The target is a cyanobacterial (Cyanophyceae) protein containing a maltose/galactoside acetyltransferase domain, and the sequence used may represent only one domain of it. The binder is a nanobody, numbered sequentially along its chain rather than by an antibody scheme.

Target sequence: MMEKTEKQKMLAGELYSYEDPELIAENKQAYRILRKYNLTTEEEQDLRYEIITELFGQVGKKVNIVPPFYCDYGKNIYVGENLFINFGCVILDCNTCSYW

Starting nanobody: QVQLQESGGGTVQPGGSLKLSCSAAPEDAEKFRRTGWFRQAPGQEREFVAGISKAVSRTYYADSVKGRFTISRDNAMNAVYLQMNSVKAEDTAVYYCAAITDVLSRFRLEEIDYWGQGTQVTVSS

This is the structural model for those sequences.
Amino acid sequence: MMEKTEKQKMLAGELYSYEDPELIAENKQAYRILRKYNLTTEEEQDLRYEIITELFGQVGKKVNIVPPFYCDYGKNIYVGENLFINFGCVILDCNTCSYW
Amino acid sequence: QVQLQESGGGTVQPGGSLKLSCSAAPEDAEKFRRTGWFRQAPGQEREFVAGISKAVSRTYYADSVKGRFTISRDNAMNAVYLQMNSVKAEDTAVYYCAAITDVLSRFRLEEIDYWGQGTQVTVSS
């Protein structure tokens, strides 16, 4: 008999408050991680992949994302293997986003 | 052979604070992708407490400790710290440092590559 949290509402596609403290904290962490990611160079491919494994909810092998990249949370993004994303991609993951 | 050195355990009153540390030799620590703590009370399964990633210092907490415990990392000392505040009787356990070397592994018991020897934390009046 517990009401849904704002995060649960967001992930269910319902109306929610983006100013909820939990959502704000998750978004700020994602922005901090994205700043580091977007400062990486082409010589730092291993670091890029490692950062993505911390940012996304799931990531498979051979995932390559060319900076700059942006998202709201990161943890709502689930990717499989052999994914290439070119520069300038924006994923607004206010709902679960899966790419296989 | 990888050795994780834990310290800081002891007895603390309910509502008090304690700080645990975990360190390793530099050559071992460079292999770690994630480091954290698990704990085990008598008769219970070993459970995740908190963790931190090397690449971006992303922190992870079990629901039971959120807002009370803070994990941090010191690269210069090759050390990871667990600040335990507002401790409760249910926090009494042996605390184990845990290290992960695979970028795809997470804080699940079967995915931990190295364990410390454990340090006792006892919360009592």

The site spans helical target residues, including Gln29, Arg32, Ile33, Lys36, Glu50, Thr53 and Glu54, and neighbouring loop residues such as Val59 and Lys75. All three nanobody loops, CDR1 to CDR3, reach it. Structures and binding effects alike are computed and await experimental confirmation. Each trial is compared with the baseline, the best design so far, which changes only when replacements are said to be kept.

The first trial, Arg34 to Gln in CDR1, is predicted to weaken binding. The arginine forms a salt bridge with target Glu54 and a hydrogen bond with target Thr53. Neutral glutamine cannot form that bridge, which may be why the variant finds no reliable placement.

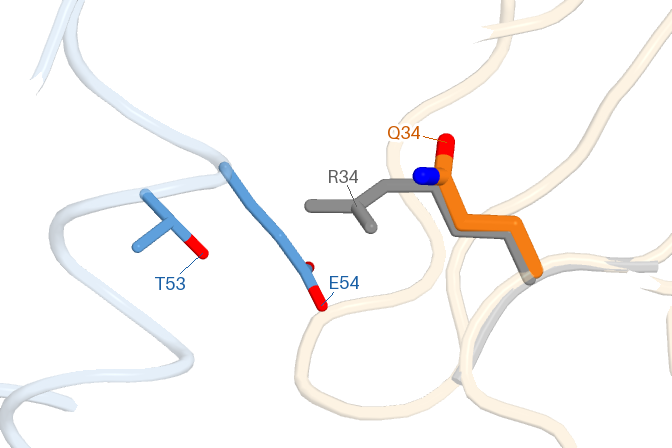
Arg34 to Gln near target Thr53 and Glu54, with the old side chain gray, the new one orange and target residues blue. Throughout, dashed lines are the polar contacts of just the one model drawn; a bond that most other predictions lack is treated as absent in the text.

Arg58 to Phe in CDR2, with Leu104 to Ala in CDR3, is predicted to diminish binding. Arg58 lies against target Gln29, Ile33 and Lys75 and hydrogen-bonds to Gln29 and the backbone of Glu54 and Leu55, bonds a phenyl ring cannot supply. Leu104 only grazes the target. The variant's position is uncertain, and neither replacement can be singled out.

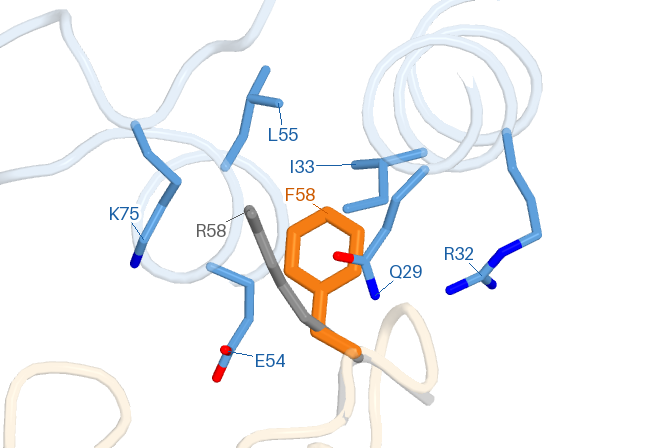
Arg58 to Phe, laid onto the earlier pose, near target Gln29, Ile33 and Lys75.

Combining Ser57 to Ala, Arg58 to Val and Leu104 to Ile leaves predicted binding about the same. Position 57 had little contact to lose. Valine keeps contact with target Gln29 and Ile33, while isoleucine settles against target Tyr49 and Thr53, perhaps offsetting the arginine's lost hydrogen bonds.

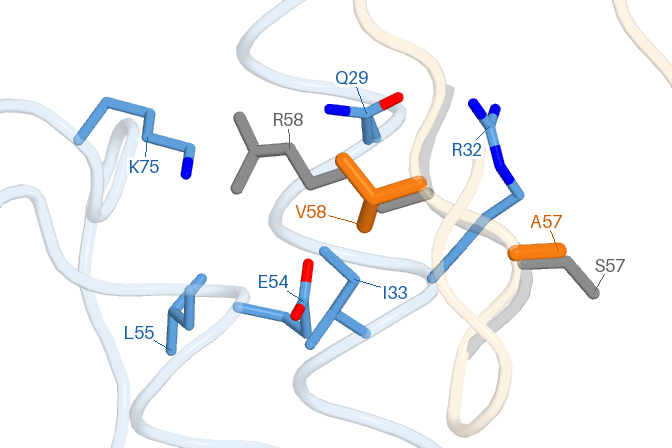
Arg58 to Val and Ser57 to Ala near target Gln29, Arg32 and Ile33.

With Ser53 to Arg and Arg58 to Ser, both in CDR2, the nanobody is far less likely to bind, by the model. Ser53 sits against target Glu54, where arginine offers a complementary charge but may not fit, and serine lacks the reach of Arg58. No dependable complex emerges to test either explanation.

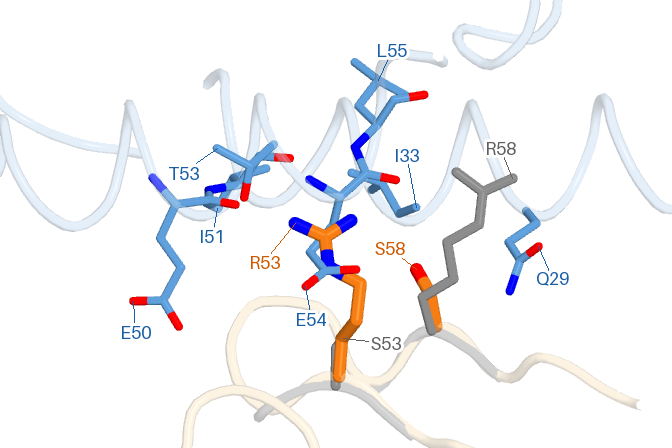
Arg58 to Ser and Ser53 to Arg, laid onto the earlier pose, near target Gln29, Ile33 and Glu54.

Ala55 to Val in CDR2 is predicted to strengthen binding, and it is kept. Valine retains alanine's contacts with target Lys36 and Glu50, and adds side-chain contact and a backbone hydrogen bond with target Glu54. That glutamate gains hydrogen bonds from binder Ser53 and Lys54, although it loses its Arg34 salt bridge and bonds from Arg58 and Tyr60. A little more hydrophobic bulk appears to seat the loop better.

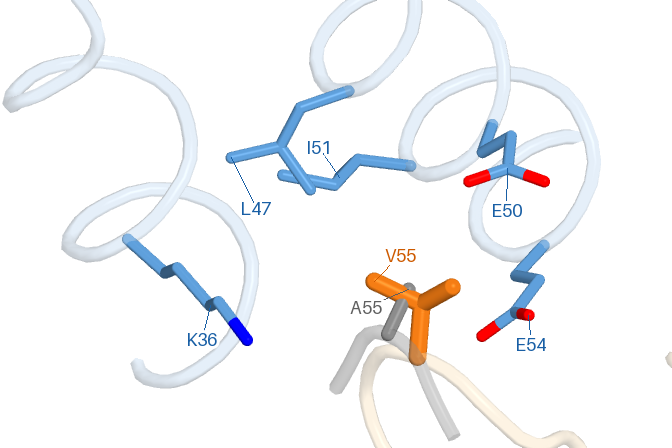
Ala55 to Val near target Lys36, Glu50 and Glu54.

Arg58 to Ala is predicted to weaken binding greatly. Alanine merely brushes target Gln29, Ile33 and Glu54, and the arginine's hydrogen bonds disappear, as do backbone bonds from binder Lys54 and Val55 to Glu54. In this baseline, Arg58 seems to steady the loop despite lying near the like-charged target Lys75.

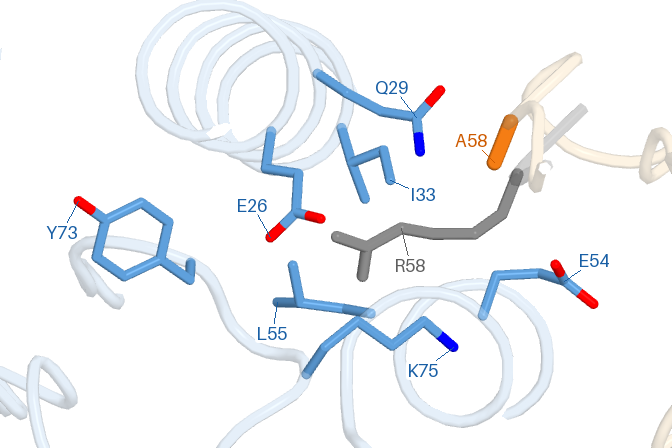
Arg58 to Ala near target Gln29, Ile33, Glu54 and Lys75.

Arg33 to His in CDR1, Val55 to Ala and Ser57 to Gly together sharply diminish predicted binding. Histidine reduces a salt bridge with target Glu50 to a hydrogen bond, alanine gives up side-chain contact with target Glu54, and binder Val56 loses its backbone bond to target Arg32. Glycine may also loosen the loop, but the contributions cannot be separated.

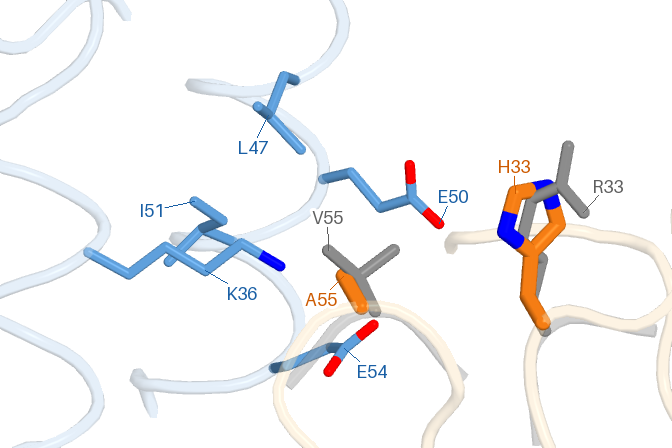
Val55 to Ala and Arg33 to His near target Glu50 and Glu54.

Pairing Arg58 to Ala with Leu104 to Gln is predicted to weaken binding. The arginine's bonds vanish again, and glutamine trades leucine's contact with target Val59 and Lys61 for a hydrogen bond to target Tyr49. Binder Arg34 and Tyr60 regain their links to target Glu54, possibly making the decline milder than with Ala58 alone.

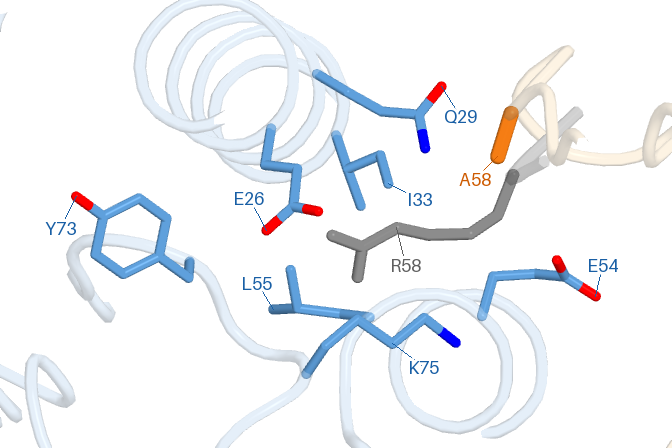
Arg58 to Ala near target Gln29, Ile33 and Lys75.

A trial of Arg33 to Leu, Arg58 to Glu and Thr59 to Asn makes binding much less likely, by the model. Leucine cannot pair with target Glu50, glutamate reverses a charge near target Glu54, and asparagine alters a CDR2 residue bonded to target Gln29 and Lys75. Without a trustworthy structure, the cause remains open.

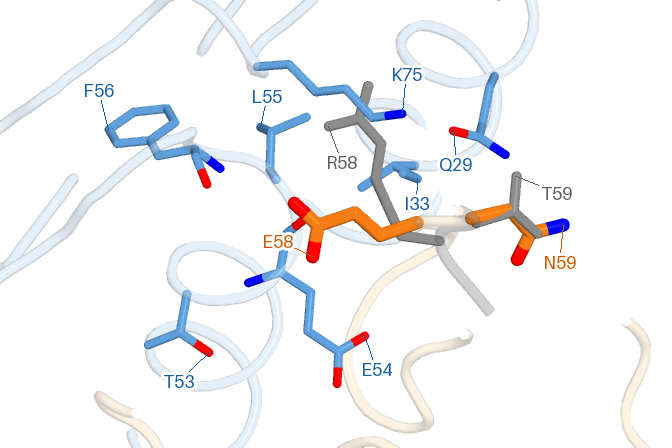
Arg58 to Glu and Thr59 to Asn, laid onto the earlier pose, near target Gln29, Glu54 and Lys75.

Arg34 to His, Val56 to Tyr and Arg106 to Trp are together predicted to weaken binding severely. The nanobody changes orientation. Position 56, in CDR2, leaves target Ile33 and Ile51 for Thr53 and Val59. Both arginines' bonds to the target backbone go, with histidine now against target Glu50 and the CDR3 tryptophan against target Asp46, Leu47 and Glu50. The rings may not suit the original fit.

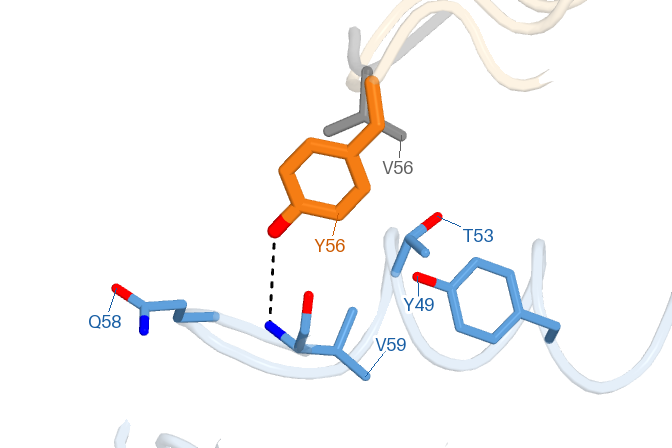
Val56 to Tyr, with the old binder laid onto the new pose, near target Thr53 and Val59.

Ser53 to Asn with Val55 to Tyr is predicted to diminish binding greatly. Both original residues lie against target Glu54, and both replacements are larger. Crowding is plausible, though the variant cannot be placed with confidence.

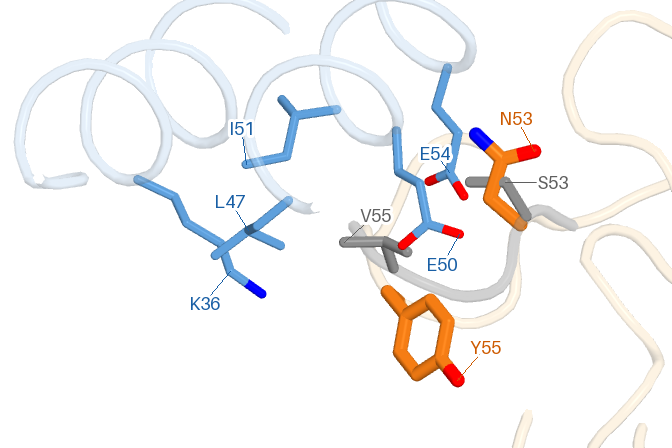
Val55 to Tyr and Ser53 to Asn, laid onto the earlier pose, near target Glu50 and Glu54.

Leu104 to Gln alone is predicted to weaken binding. Glutamine hydrogen-bonds to target Tyr49 and the Val59 backbone, but leucine's nonpolar contact with Val59 and Lys61 goes. Binder Ser53 and Lys54 also lose bonds to target Glu54. In this setting the gains, including a restored Arg34 salt bridge, apparently fall short.

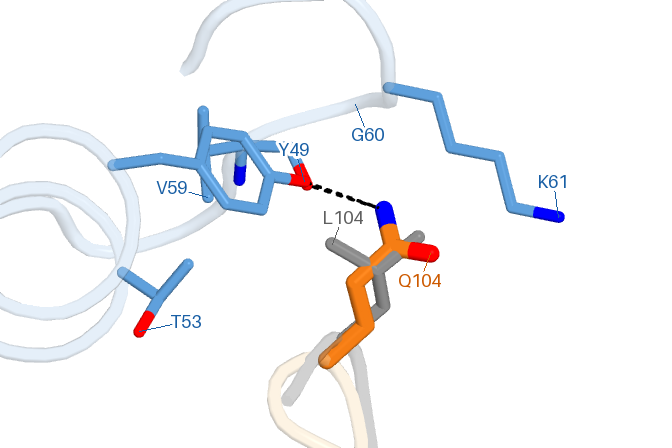
Leu104 to Gln near target Tyr49, Val59 and Lys61.

After Ser53 to Ala, Leu104 to Phe and Arg106 to Ile, the nanobody is far less likely to bind, by the model. The new side chains cannot reproduce the hydrogen bonds from Ser53 to target Glu54 or from Arg106 to the backbone of target Thr53 and Gly57. Phenylalanine also adds bulk near target Val59, and no clear binding mode remains.

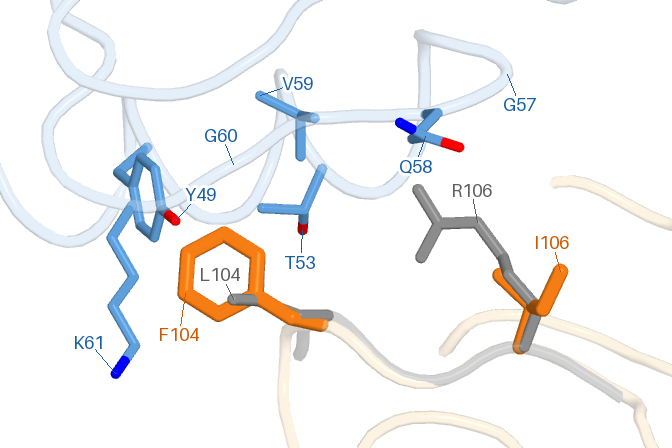
Leu104 to Phe and Arg106 to Ile, laid onto the earlier pose, near target Thr53, Gly57 and Val59.

Ser53 to Thr with Val56 to Ala is predicted to cause a large loss of binding. Threonine adds a branch beside target Glu54, while alanine shortens the side chain nestled against target Ile33 and Ile51. Either could account for the poorly defined complex.

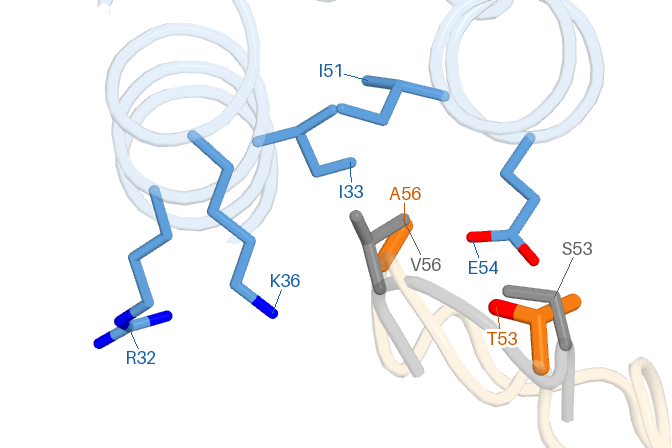
Val56 to Ala and Ser53 to Thr near target Ile33, Ile51 and Glu54.

Val55 to Phe with Tyr60 to Phe, both in CDR2, is predicted to weaken binding drastically. The ring at position 55 may be too large beside target Glu50 and Glu54, and position 60 loses the hydroxyl that bonds to the Glu54 backbone. The placement is too uncertain to distinguish these effects.

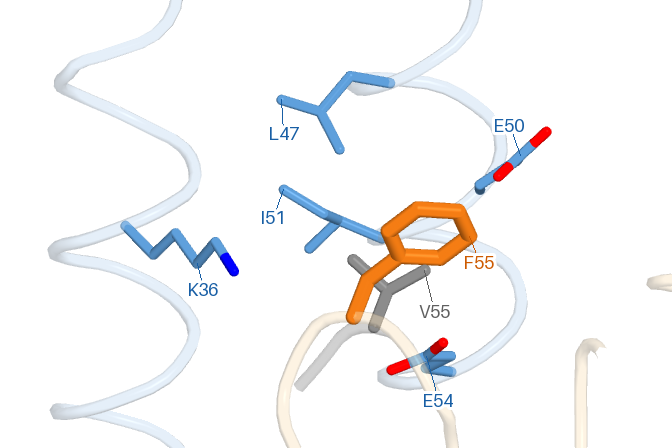
Val55 to Phe near target Lys36, Glu50 and Glu54.

Ser53 to Arg with Arg106 to Gln greatly diminishes predicted binding and yields no reliable complex. Arginine may again crowd target Glu54, while the shorter, uncharged glutamine may hold the backbone of target Thr53 and Gly57 less well.

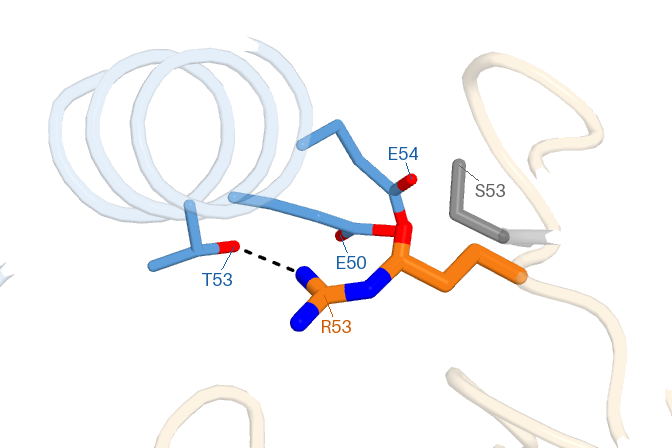
Ser53 to Arg near target Glu50, Thr53 and Glu54.

Ser53 to Gly, Tyr60 to Trp and Leu104 to Gln are jointly predicted to boost binding, and all are kept. Glycine scarcely contacts target Glu54, while tryptophan now rests against it. Glutamine bonds to the target Val59 backbone and retains contact with target Lys61. Binder Arg34, Val55 and Arg58 gain contacts with target Thr53, Ile51 and Glu54, respectively. Since Gln104 alone was unfavourable, the gain presumably depends on one or both CDR2 replacements, perhaps through a closer fit.

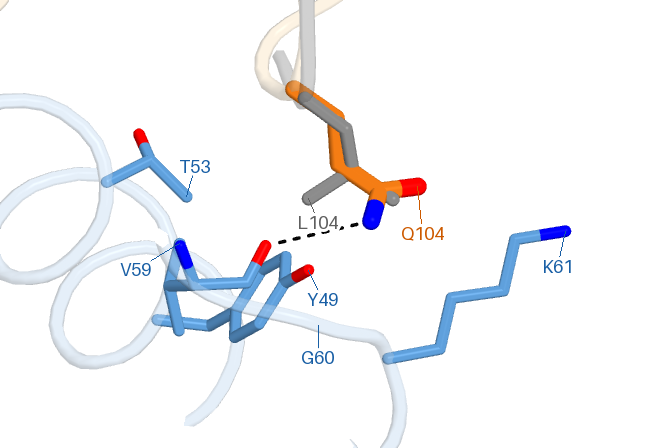
Leu104 to Gln near target Tyr49, Val59 and Lys61.

Arg58 to Ala with Arg106 to Lys is predicted to strengthen binding, and both are kept. Alanine stays against target Glu54 and preserves a backbone bond to it, while removing the positive charge near target Lys75. Lysine still bonds to the backbone of target Thr53 and Phe56, though not Gly57. Binder Ser57 gains a backbone bond to target Arg32, and framework Lys66 a salt bridge with target Glu26. Ala58 was costly earlier, so the reshaped loop or Lys106 may be what makes the arginine dispensable.

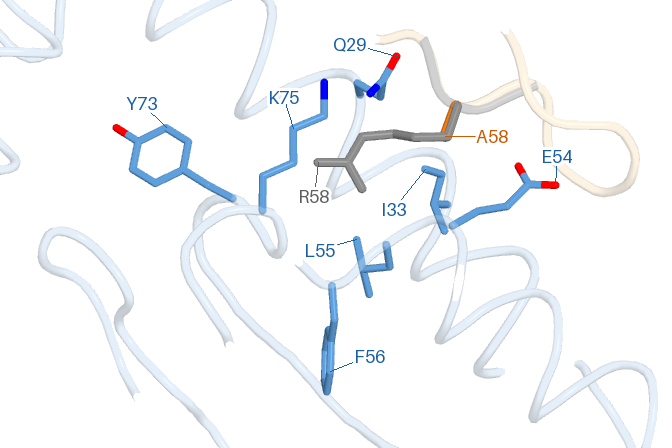
Arg58 to Ala near target Gln29, Glu54 and Lys75.

Gly53 to Phe is predicted to weaken binding greatly. The ring presses against target Glu54, but binder Ser57 and Ala58 lose their backbone bonds to that residue, and Val55 loses contact with target Ile51. The added bulk probably props the loop away from the helix.

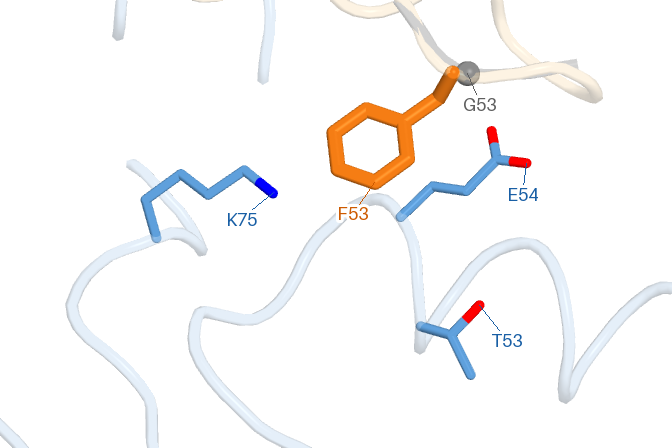
Gly53 to Phe near target Thr53, Glu54 and Lys75.

The best design overall carries Gly53, Val55, Ala58, Trp60, Gln104 and Lys106. It is far more likely to bind than the starting nanobody, by the model, although its interface is predicted with only moderate confidence.

Final nanobody: QVQLQESGGGTVQPGGSLKLSCSAAPEDAEKFRRTGWFRQAPGQEREFVAGIGKVVSATWYADSVKGRFTISRDNAMNAVYLQMNSVKAEDTAVYYCAAITDVQSKFRLEEIDYWGQGTQVTVSS

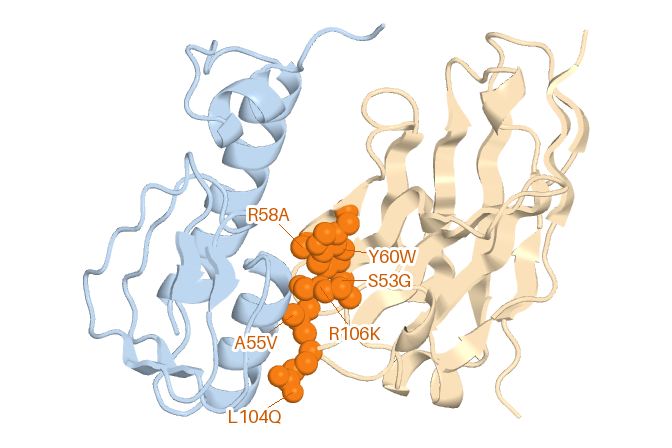
The final complex, with the target pale blue, the binder pale orange and side chains differing from the start as orange spheres.

The predictions favour a binder whose CDR2 closely surrounds target Glu54, bonding to it through the backbone of positions 54 to 58. They favour glycine at binder position 53 alongside tryptophan at 60, and compact hydrophobic valines at 55 and 56 against the surface around target Ile33 and Ile51. Binder Thr59 supplies hydrogen bonds to target Gln29 and Lys75. Around this centre, the favoured design keeps Arg33 paired with target Glu50, Arg34 and Val103 engaging target Thr53, and a long basic residue at 106 reaching the target backbone. The predictions argue against bulk at 53 and, less directly, against aromatic rings at 55 or 56 and loss of the basic side chains at 33, 34 and 106. Ala58 and Gln104 are favoured only in combination with other replacements, since each alone is predicted to weaken binding in an earlier baseline.